Designing a Minibinder against a Treponema Phytoene/Squalene Synthase Family Protein

A surface that mixes hydrophobic side chains, charges and exposed backbone poses a problem of compensation: a binder must cover the nonpolar patches while replacing the hydrogen bonds that polar groups lose when water is displaced. The site studied here, on a phytoene/squalene synthase family protein from Treponema, was such a surface, formed by helices and adjoining loops.

Target sequence, possibly one domain of the protein: MKERAVSFYQAFSNLPPERFKGVAAVYAFCRYADDLVDKKPIDGGEKNILKSLLDLENALKFLYSKESGSALYSKGMGVKPNDNPVLQEDWWPAFEHTVKKFDIPLKGFLMQIEGQRMDLSPDDIKTFDEFIEYCRLVASSVGLMMLPFLVKSDKEMDDGFVKSCEDLGIAMQITNILRDVGEDLREKNKLYLPASLLEEYGITKKELEDLARQSTEECIETLIPQNFILLWEKLASIADDYYASFGKRLSYFHPSCVMPLFAAARMYRGIADAVREASYNCFTKRCYTTEKMRNAVLAQVKELKQRI

Starting minibinder, 67 residues: MKDLEEYNKEDKEELKEFIKNIDKFESMDDLFEYFNSVKSKYKKLYQYTDYVYSEKLIEIYKEELEK

Predicted structure:
Amino acid sequence: MKERAVSFYQAFSNLPPERFKGVAAVYAFCRYADDLVDKKPIDGGEKNILKSLLDLENALKFLYSKESGSALYSKGMGVKPNDNPVLQEDWWPAFEHTVKKFDIPLKGFLMQIEGQRMDLSPDDIKTFDEFIEYCRLVASSVGLMMLPFLVKSDKEMDDGFVKSCEDLGIAMQITNILRDVGEDLREKNKLYLPASLLEEYGITKKELEDLARQSTEECIETLIPQNFILLWEKLASIADDYYASFGKRLSYFHPSCVMPLFAAARMYRGIADAVREASYNCFTKRCYTTEKMRNAVLAQVKELKQRI
Amino acid sequence: MKDLEEYNKEDKEELKEFIKNIDKFESMDDLFEYFNSVKSKYKKLYQYTDYVYSEKLIEIYKEELEK
């Protein structure tokens, strides 16, 4: 989440000022939601974080009831606006203005909150479908929030275009999960790899926990099971399918957005290659893309093209 | 990342075929649909076909900007 959010912000810094301010306001929402979960209070534990997520959800529902004047919120709003601490946050006025000005749908914000609730759950992800839904909730939600800033005003966002944009979010989140196995185990006590696939490949959570606890100064690559590498590559291959699905109707985007979106997607996909170069050590190392790795592939492709 | 020289002759010929097919496209949407229609066929070459596809997409995009 956090690295993807930072990549989006930097990638869109050349947008017209009004749209860039809108992107920044939406990022403030995403950062706030992430911080509620990642900064788990020592004294509050899960109950205080769940209350904070409910306050965020109720603030959104109140905002959208004011905007529409609809009964949409009438049953969900039992708390006075001035009692909700989210309404007092310094980023909220800019966020409220942005949501109204760009007519941003509520759906993406609610998806993000639900993804954060899944992060709080003590249960690991069980099925492949739950794994994909988690990725969609936490990552594709950001894409949906950003679309009103990125799409030309004369374009209708049909279901196929929206799904294509959601698929990039899924791909990027799979990539994050595949990079961060060790960090997620150490820092969150979470394993996002689906338990059903771990069982299918004969891999236990305990084995992965033991790898994650190795010293960062030790070479652990010979300890990584071949069955883990096979599972890792299966999921990386699925992510590649999702990366390929992004790009439907790129002409719908403002010209200033097309190259930044494409560059961000290619940079993010390259993280998987960095993990491969580290002999699949996603346990004790933090892998990142390098320009040298990209240039090597490009040079080989150019040589082959010349021989045709 | 697997070095291109580690692929067998048949795989290299498949990559050449993909490069020829990609070069014919003049529409970003048509190129997108083609790439997705053949992605299973070229799956083991994906790290290369993705770069070929991406460079062609950028080429078409730049031509559209100049119009």
């Amino acid at each position: 989440m956090k690295e993807r959010a930072v990549s989006f912000y930097q990638a869109f810094s050349n947008l017209p000022p009004e749209r860039f301010k809108g992107v920044a306001a939406v990022y403030a929402f995403c950062r706030y939601a992430d911080d509620l979960v990642d900064k788990k209070p020592i004294d509050g534990g899960e109950k205080n974080i769940l209350k904070s997520l409910l306050d965020l959800e109720n603030a959104l529902k109140f905002l959208y009831s004011k905007e529409s004047g609809s009964a949409l919120y009438s049953k969900g709003m039992g708390v006075k606006p001035n009692d909700n601490p989210v309404l007092q946050e310094d980023w909220w006025p800019a966020f409220e203005h942005t949501v109204k000005k760009f007519d941003i749908p509520l759906k993406g914000f609610l998806m993000q909150i639900e993804g954060q609730r899944m992060d709080l759950s003590p249960d690991d992800i069980k099925t492949f479908d739950e794994f994909i839904e988690y990725c969609r909730l936490v990552a594709s939600s950001v894409g949906l929030m950003m679309l009103p800033f990125l799409v030309k005003s004369d374009k209708e966002m049909d279901d196929g275009f929206v799904k294509s944009c959601e698929d990039l979010g899924i791909a990027m989140q799979i990539t994050n999960i595949l990079r961060d196995v060790g960090e997620d185990l150490r820092e969150k006590n979470k394993l996002y790899l689906p338990a059903s696939l771990l069982e299918e490949y004969g891999i236990t959570k305990k084995e992965l926990e033991d790898l994650a606890r190795q010293s960062t100064e030790e070479c652990i690559e010979t300890l990584i099971p071949q069955n883990f590498i096979l599972l890792w590559e299966k999921l990386a291959s699925i992510a590649d399918d999702y990366y390929a699905s992004f790009g439907k109707r790129l002409s719908y985007f403002h010209p200033s957005c097309v190259m930044p979106l494409f560059a961000a997607a290619r940079m993010y996909r390259g993280i998987a290659d960095a993990v491969r170069e580290a002999s699949y050590n996603c346990f004790t190392k933090r892998c990142y893309t390098t320009e040298k790795m990209r240039n090597a592939v490009l040079a080989q492709v150019k040589e082959l093209k010349q021989r045709i | 990342m697997k070095d291109l020289e580690e692929y067998n002759k048949e795989d290299k010929e498949e990559l050449k075929e993909f490069i020829k097919n990609i070069d014919k496209f003049e529409s970003m949407d048509d190129l997108f649909e083609y790439f997705n229609s053949v992605k299973s066929k070229y799956k083991k070459l994906y790290q290369y076909t993705d770069y070929v596809y991406s460079e062609k997409l950028i080429e078409i995009y730049k031509e559209e900007l100049e119009k």

Each trial made one or two swaps in the running best, initially the starting binder, and was judged against it. All structures and outcomes were computed, and none was tested experimentally.

1. The swap Glu33→Gln neutralized a residue in the binder's second helix that formed a salt bridge with target Lys248. The variant was a far poorer predicted binder. It could not be placed reliably on the target, so its contacts were unknown. Glutamine is close to glutamate in size, suggesting that negative charge was useful near this basic target loop.

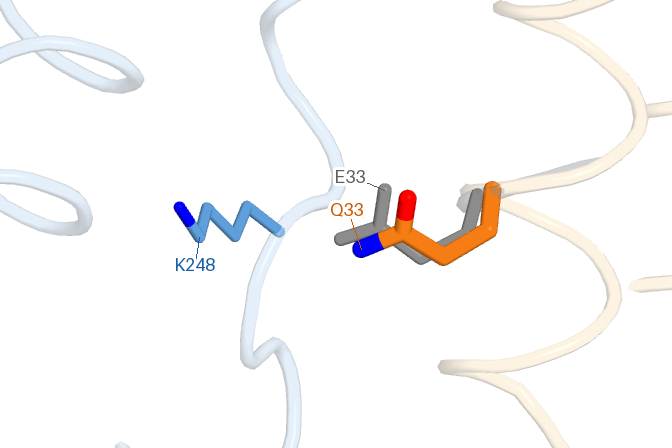
Glu33→Gln beside target Lys248, with the old side chain gray, the new one orange and target residues blue. Each close-up shows one of several predicted models, with close polar atoms joined by dashes; the text goes by what most predictions agree on, which may be fewer bonds.

2. Asn36→Lys in the second helix was paired with Gln47→Arg in the third. Asn36 lay against target Ala244 and hydrogen-bonded to its backbone, while Gln47 only grazed target Arg269, Asp273 and Val297. The modelled interaction became much weaker, and no dependable binding arrangement emerged. Lysine may have been too long to reproduce the backbone bond, although the effects of the swaps could not be separated.

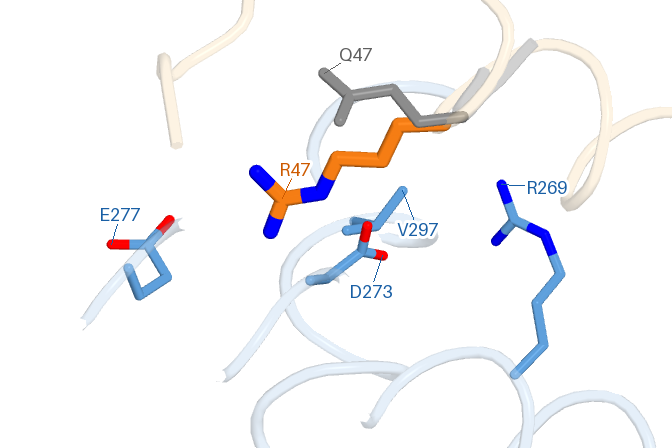
Gln47→Arg with target Arg269, Asp273, Glu277 and Val297.

3. Asn36→Ile removed the amide bonded to target Ala244, and Lys43→Asp changed a binder loop residue that hydrogen-bonded to target Ser237 and formed a salt bridge with target Asp241. The pair was predicted to be strongly deleterious, leaving the binder's position uncertain. Either swap could have been responsible: an isoleucine side chain cannot hydrogen-bond, and aspartate would face an acidic patch.

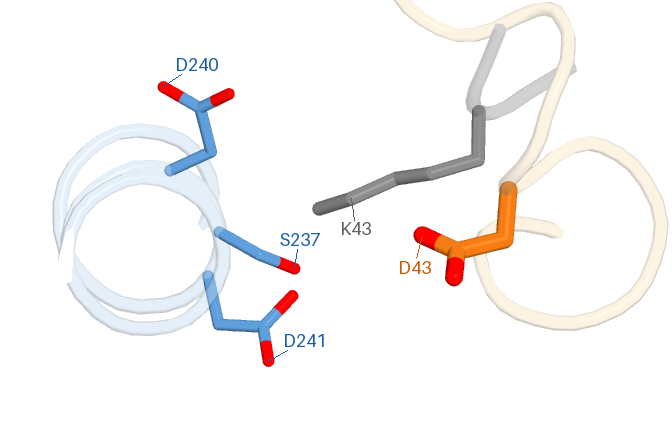
Lys43→Asp with target Ser237, Asp240 and Asp241.

4. Asn36→His and Lys43→His placed imidazole rings at the same positions, where the original residues engaged target Ala244, Ser237 and Asp241. This was predicted to destabilize the complex greatly, and the new contacts could not be established. Histidine can donate hydrogen bonds, but it is bulkier than asparagine and, unlike lysine, mostly uncharged, so polarity alone was apparently insufficient at one or both positions.

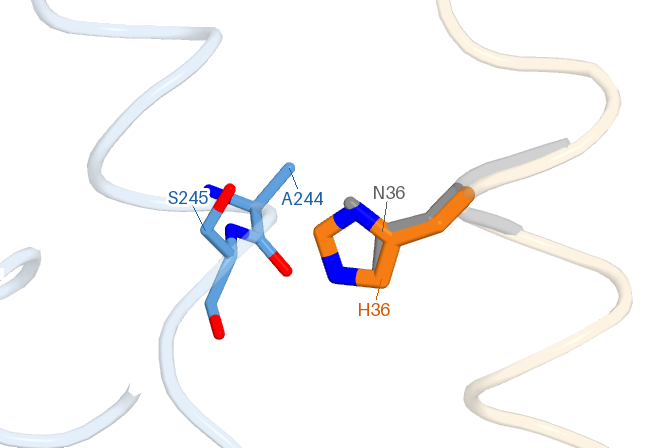
Asn36→His near target Ala244 and Ser245, with the variant superimposed on the earlier design's pose.

5. Tyr51→Met and Ser54→Ala altered the third helix, where Tyr51 rested on target Arg266, Val297 and Leu298, and Ser54 also touched Arg266. The modelled interaction weakened. Met51 contacted target Val297, Leu298 and Val301, and Ala54 met target Phe262. Elsewhere, binder Asp50 gained a salt bridge to target Arg266, binder Tyr53 reached Phe262, and binder Leu65 left target Pro255. The new contacts perhaps failed to compensate for the loss of an aromatic ring against the arginine.

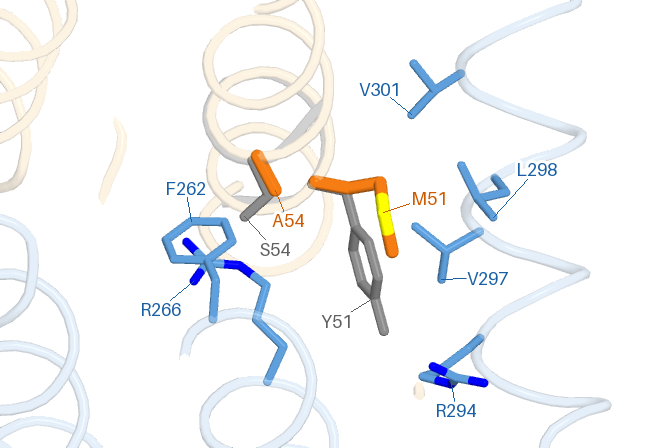
Tyr51→Met and Ser54→Ala among target Phe262, Arg266, Arg294, Val297, Leu298 and Val301.

6. Asp3→Thr and Leu65→Glu changed opposite ends of the binder. Asp3, in the N-terminal loop, brushed target Gln300, and Leu65, in the third helix, lay against target Pro255. The variant was a better predicted binder and became the running best. Thr3 and Glu65 made essentially the same contacts as their predecessors, which left the gain unexplained and attributable to neither swap alone.

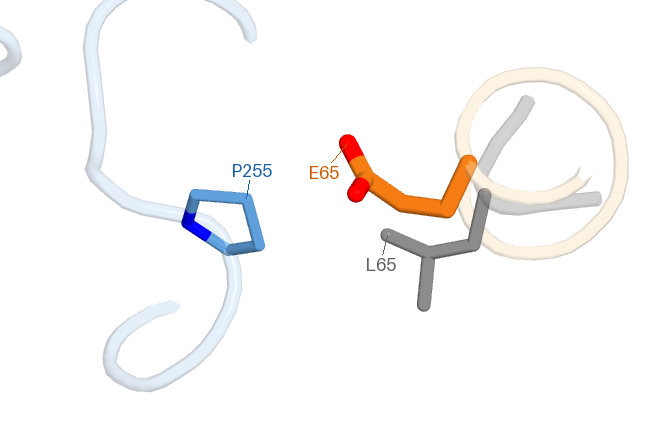
Leu65→Glu beside target Pro255.

7. Leu4→Phe was combined with Gln47→Arg. Leu4, in the N-terminal loop, touched target Gln300 and Leu304 and made a backbone hydrogen bond to Gln300; Gln47 lay at the fringe of target Arg269, Asp273 and Val297. The swaps were predicted to stabilize the complex, and both were carried forward. Phe4 kept the packing without the hydrogen bond, while Arg47 settled against Val297 and formed a salt bridge with Asp273. Binder Asp29 also paired with target Arg249. These new charge pairs plausibly helped, although neither swap was tested alone. The bridge from binder Glu33 to target Lys248 disappeared, so its loss was probably not the whole explanation for trial 1.

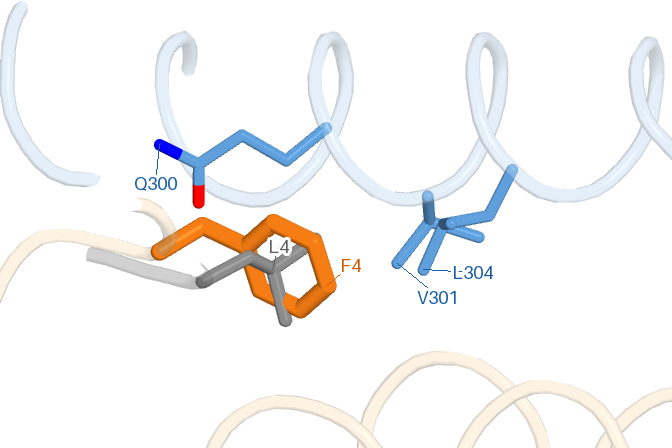
Leu4→Phe with target Gln300, Val301 and Leu304.

8. Asn36→Phe, made alone, exchanged the amide bonded to the backbone of target Ala244 for an aromatic ring. It was predicted to be highly deleterious. Phe36 lay against target Ser245 instead, and binder Asp29, Lys39 and Tyr46 lost interactions with target Arg249, Asp241 and Asp240, respectively. The position seemed to need a compact hydrogen-bonding side chain, an inference consistent with the lysine, isoleucine and histidine variants.

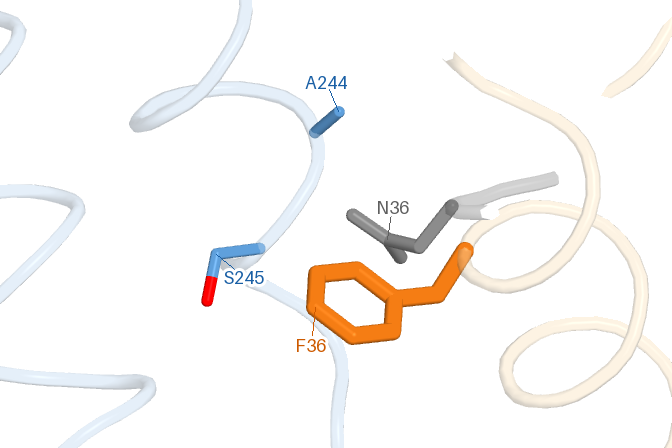
Asn36→Phe beside target Ala244 and Ser245.

9. Met28→Phe and Glu65→Ser were tried together. In the running best, Met28 of the second helix contacted target Leu250 and Ser251, while Glu65 touched target Pro255 and by now formed a salt bridge with target Lys152. The result was a poorer predicted binder. Phe28 retained the methionine's partners, but Ser65 had no lasting contact. Binder Arg47 gained a bridge to target Glu277, and binder Lys39 lost its packing against target Asp241. Removing the glutamate was a plausible cause, though the bulkier ring could also have contributed.

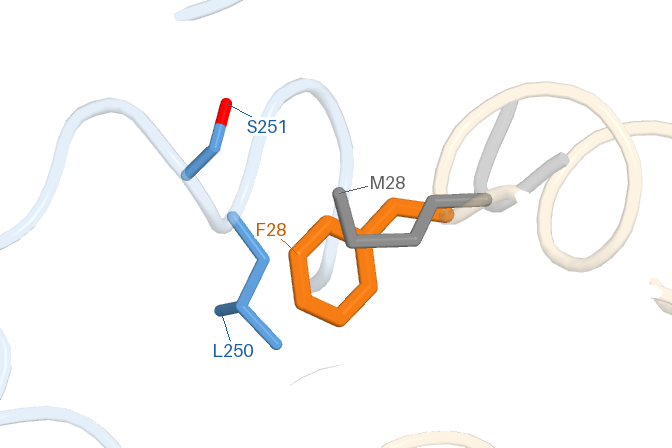
Met28→Phe with target Leu250 and Ser251.

10. Asp29→Met and Lys39→Ile made two charged positions of the second helix hydrophobic. Asp29 had paired with target Arg249, and Lys39 had lain against target Asp241. The modelled interaction was far weaker, with no trustworthy placement of the binder. Each swap removed a charge complementary to its target neighbor, which may have cost more than nonpolar contact could repay.

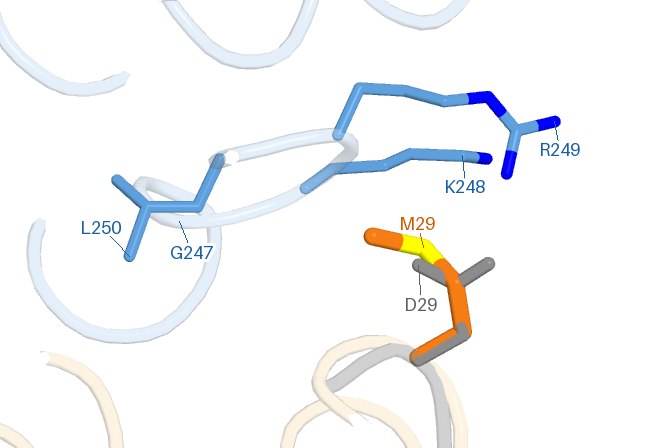
Asp29→Met near target Gly247, Lys248, Arg249 and Leu250, with the variant superimposed on the earlier design's pose.

11. Tyr46→Met and Ile58→Thr both fell in the third helix. Tyr46 touched target Asp240 and Arg269 and hydrogen-bonded to the Asp240 backbone, while Ile58 covered target Met259 and Phe262. Severe destabilization of the complex was predicted, and the binding geometry remained unresolved. Loss of the flat ring at 46, a smaller and more polar residue against the hydrophobic patch at 58, or both could account for this.

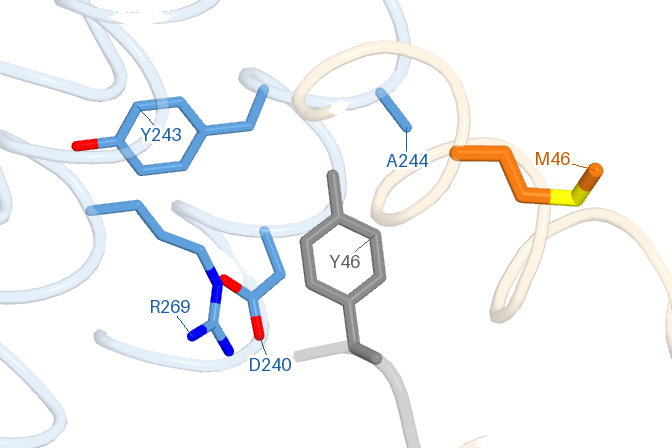
Tyr46→Met near target Asp240, Tyr243, Ala244 and Arg269, with the variant superimposed on the earlier design's pose.

12. Phe4→Leu restored the original residue against target Gln300 and Leu304, and Tyr46→Phe removed the hydroxyl from the ring beside target Asp240 and Arg269. The modelled interaction grew stronger, and the variant became the running best. Leu4 recovered its backbone bond to Gln300. Phe46 lost the bond to Asp240 but contacted target Tyr243 and Ala244 as well as Asp240 and Arg269. Binder Leu57 reached target Gly247, while binder Arg47 lost its packing against target Asp273. The hydroxyl thus appeared dispensable when the ring remained, though the gain could have come from either swap.

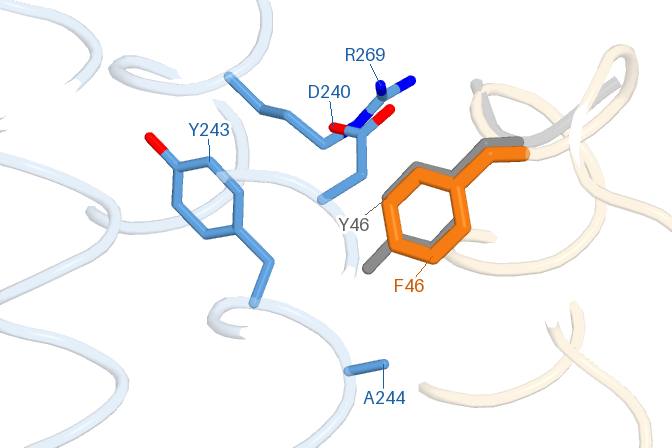
Tyr46→Phe with target Asp240, Tyr243, Ala244 and Arg269.

13. Tyr51→Lys accompanied Ile58→Val. Tyr51 then contacted target Arg266, Val297, Leu298 and Val301, with a backbone hydrogen bond to Arg266, and Ile58 lay on target Met259 and Phe262. The pair was predicted to be deleterious. Lys51 retained only Val297, and Val58 scarcely reached Met259. Binder Asp29 and Glu33 gained polar interactions, whereas binder Leu4, Lys20 and Met28 lost contacts. Reduced hydrophobic coverage was a likely cause, perhaps compounded by a positive charge near Arg266.

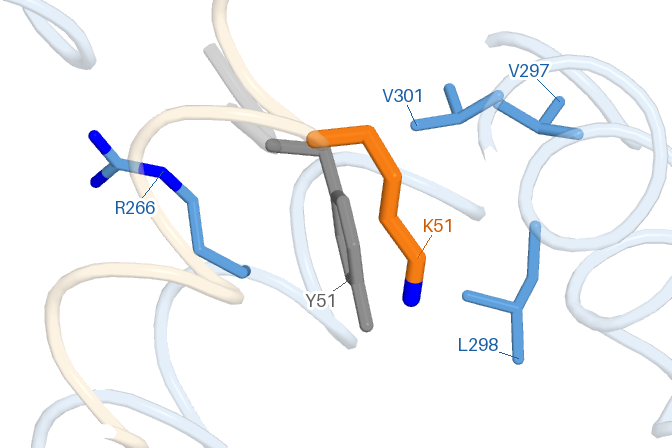
Tyr51→Lys with target Arg266, Val297, Leu298 and Val301.

14. Asn36→Arg and Ser54→Asn enlarged two small polar residues. Asn36 was bonded to the backbone of target Ala244, and Ser54 touched target Phe262 and hydrogen-bonded to target Arg266. A much poorer predicted binder resulted. Arg36 only skimmed target Ala244 and Ser245, and Asn54 kept Phe262 but lost the hydrogen bond, while contacts elsewhere shifted. Neither larger side chain seemed able to reproduce the original bonding geometry, although their individual effects were unknown.

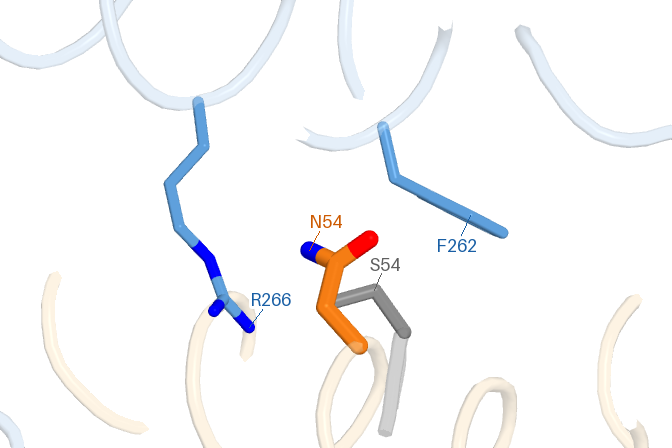
Ser54→Asn with target Phe262 and Arg266.

15. Tyr53→Phe removed the hydroxyl from a third-helix residue that hydrogen-bonded to the backbone of target Phe246. This was predicted to destabilize the complex greatly, and no credible bound arrangement was obtained. Because nothing else was altered, the hydroxyl probably helped anchor the binder to this target loop. The same chemical change had been tolerated at position 46, where the ring had packing partners of its own.

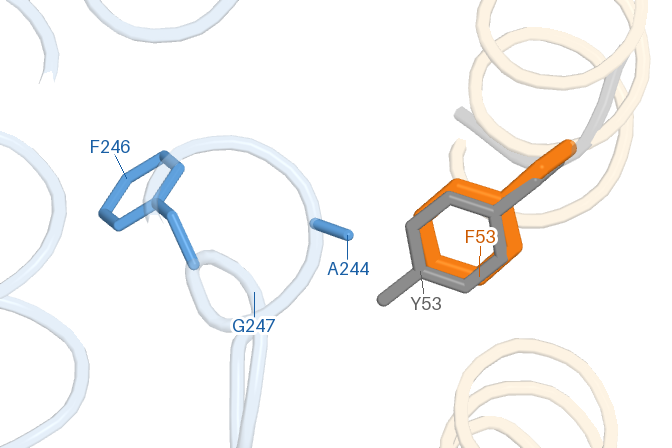
Tyr53→Phe with target Ala244, Phe246 and Gly247.

16. Lys62→Tyr replaced a residue late in the third helix that made only marginal contact with target Met259. The swap was predicted to be beneficial and was retained. Tyr62 lay across target Pro255, Val258 and Met259 and hydrogen-bonded to the Pro255 backbone. Covering this nonpolar patch while satisfying a backbone group apparently outweighed the contacts lost by binder Asp50, Tyr51 and Leu57.

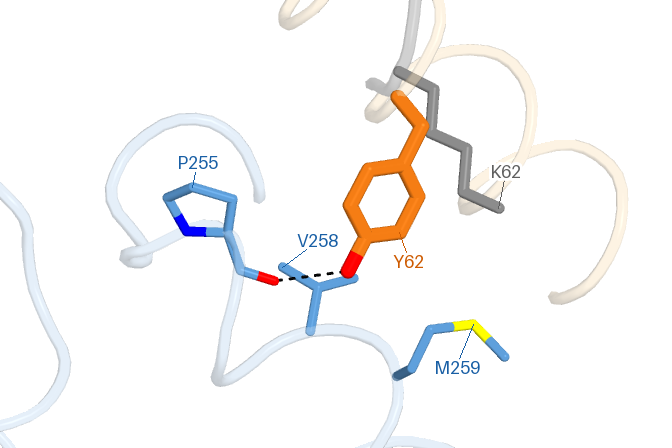
Lys62→Tyr with target Pro255, Val258 and Met259.

17. Met1→Ala shortened the binder's N-terminal residue, which had no persistent target contact in the running best. The swap was predicted to be neutral and was not adopted. Ala1 made only glancing contact with target Asp273 and Arg276, suggesting that this side chain contributed little.

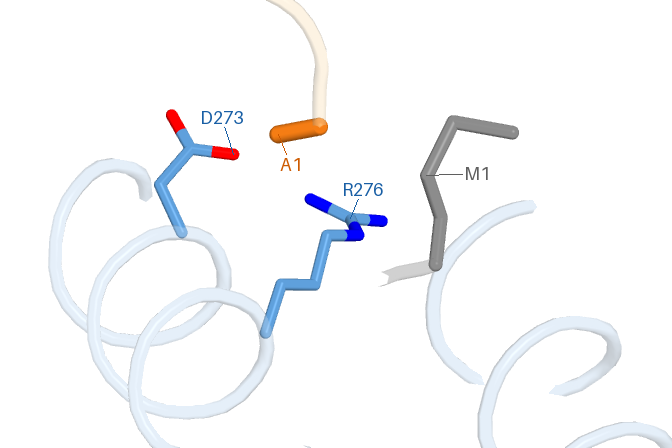
Met1→Ala near target Asp273 and Arg276, with the old binder superimposed on the new pose.

The best design overall came from trial 16 and was a far better predicted binder than the start, with a confidently modelled interface. It carried Asp3→Thr, Tyr46→Phe, Gln47→Arg, Lys62→Tyr and Leu65→Glu, position 4 having returned to leucine.

Final sequence: MKTLEEYNKEDKEELKEFIKNIDKFESMDDLFEYFNSVKSKYKKLFRYTDYVYSEKLIEIYYEEEEK

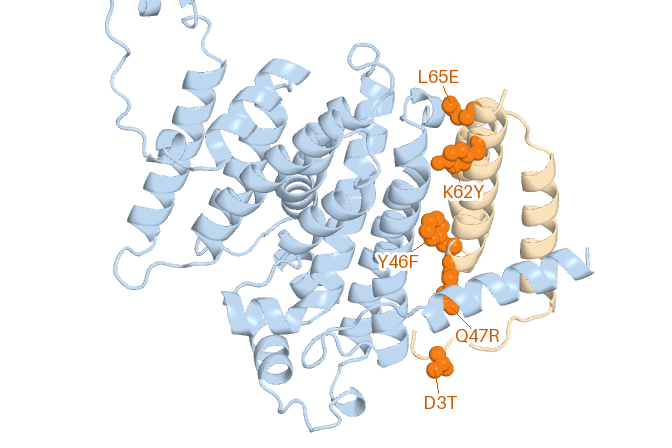
The final complex, with the target pale blue, the binder pale orange and side chains that differ from the start as orange spheres.

The predictions favored a binder that satisfied the target's exposed backbone. The clearest evidence, from single swaps, supported a compact amide at binder position 36 against target Ala244, a tyrosine hydroxyl at 53 for target Phe246, and a tyrosine at 62 over target Pro255, Val258 and Met259. Paired swaps more tentatively supported aromatic rings at 46 and 51, a small serine at 54, and isoleucine at 58 against target Met259 and Phe262. Binder Leu15, Ile19, Phe32, Tyr48, Leu57 and Tyr61 supplied further packing but were never varied.

Around these positions, the predictions favored complementary charge: binder Lys39 and Lys43 near target Asp241, binder Arg47 near target Asp273, binder Glu65 near target Lys152, and binder Asp29 and Glu33 beside target Arg249 and Lys248. Of these, only Glu33 was tested alone. The changes to avoid, according to the predictions, were removing or reversing those charges, putting a bulky or nonpolar residue at 36, deleting the hydroxyl at 53, and giving up aromatic or hydrophobic bulk along the third helix.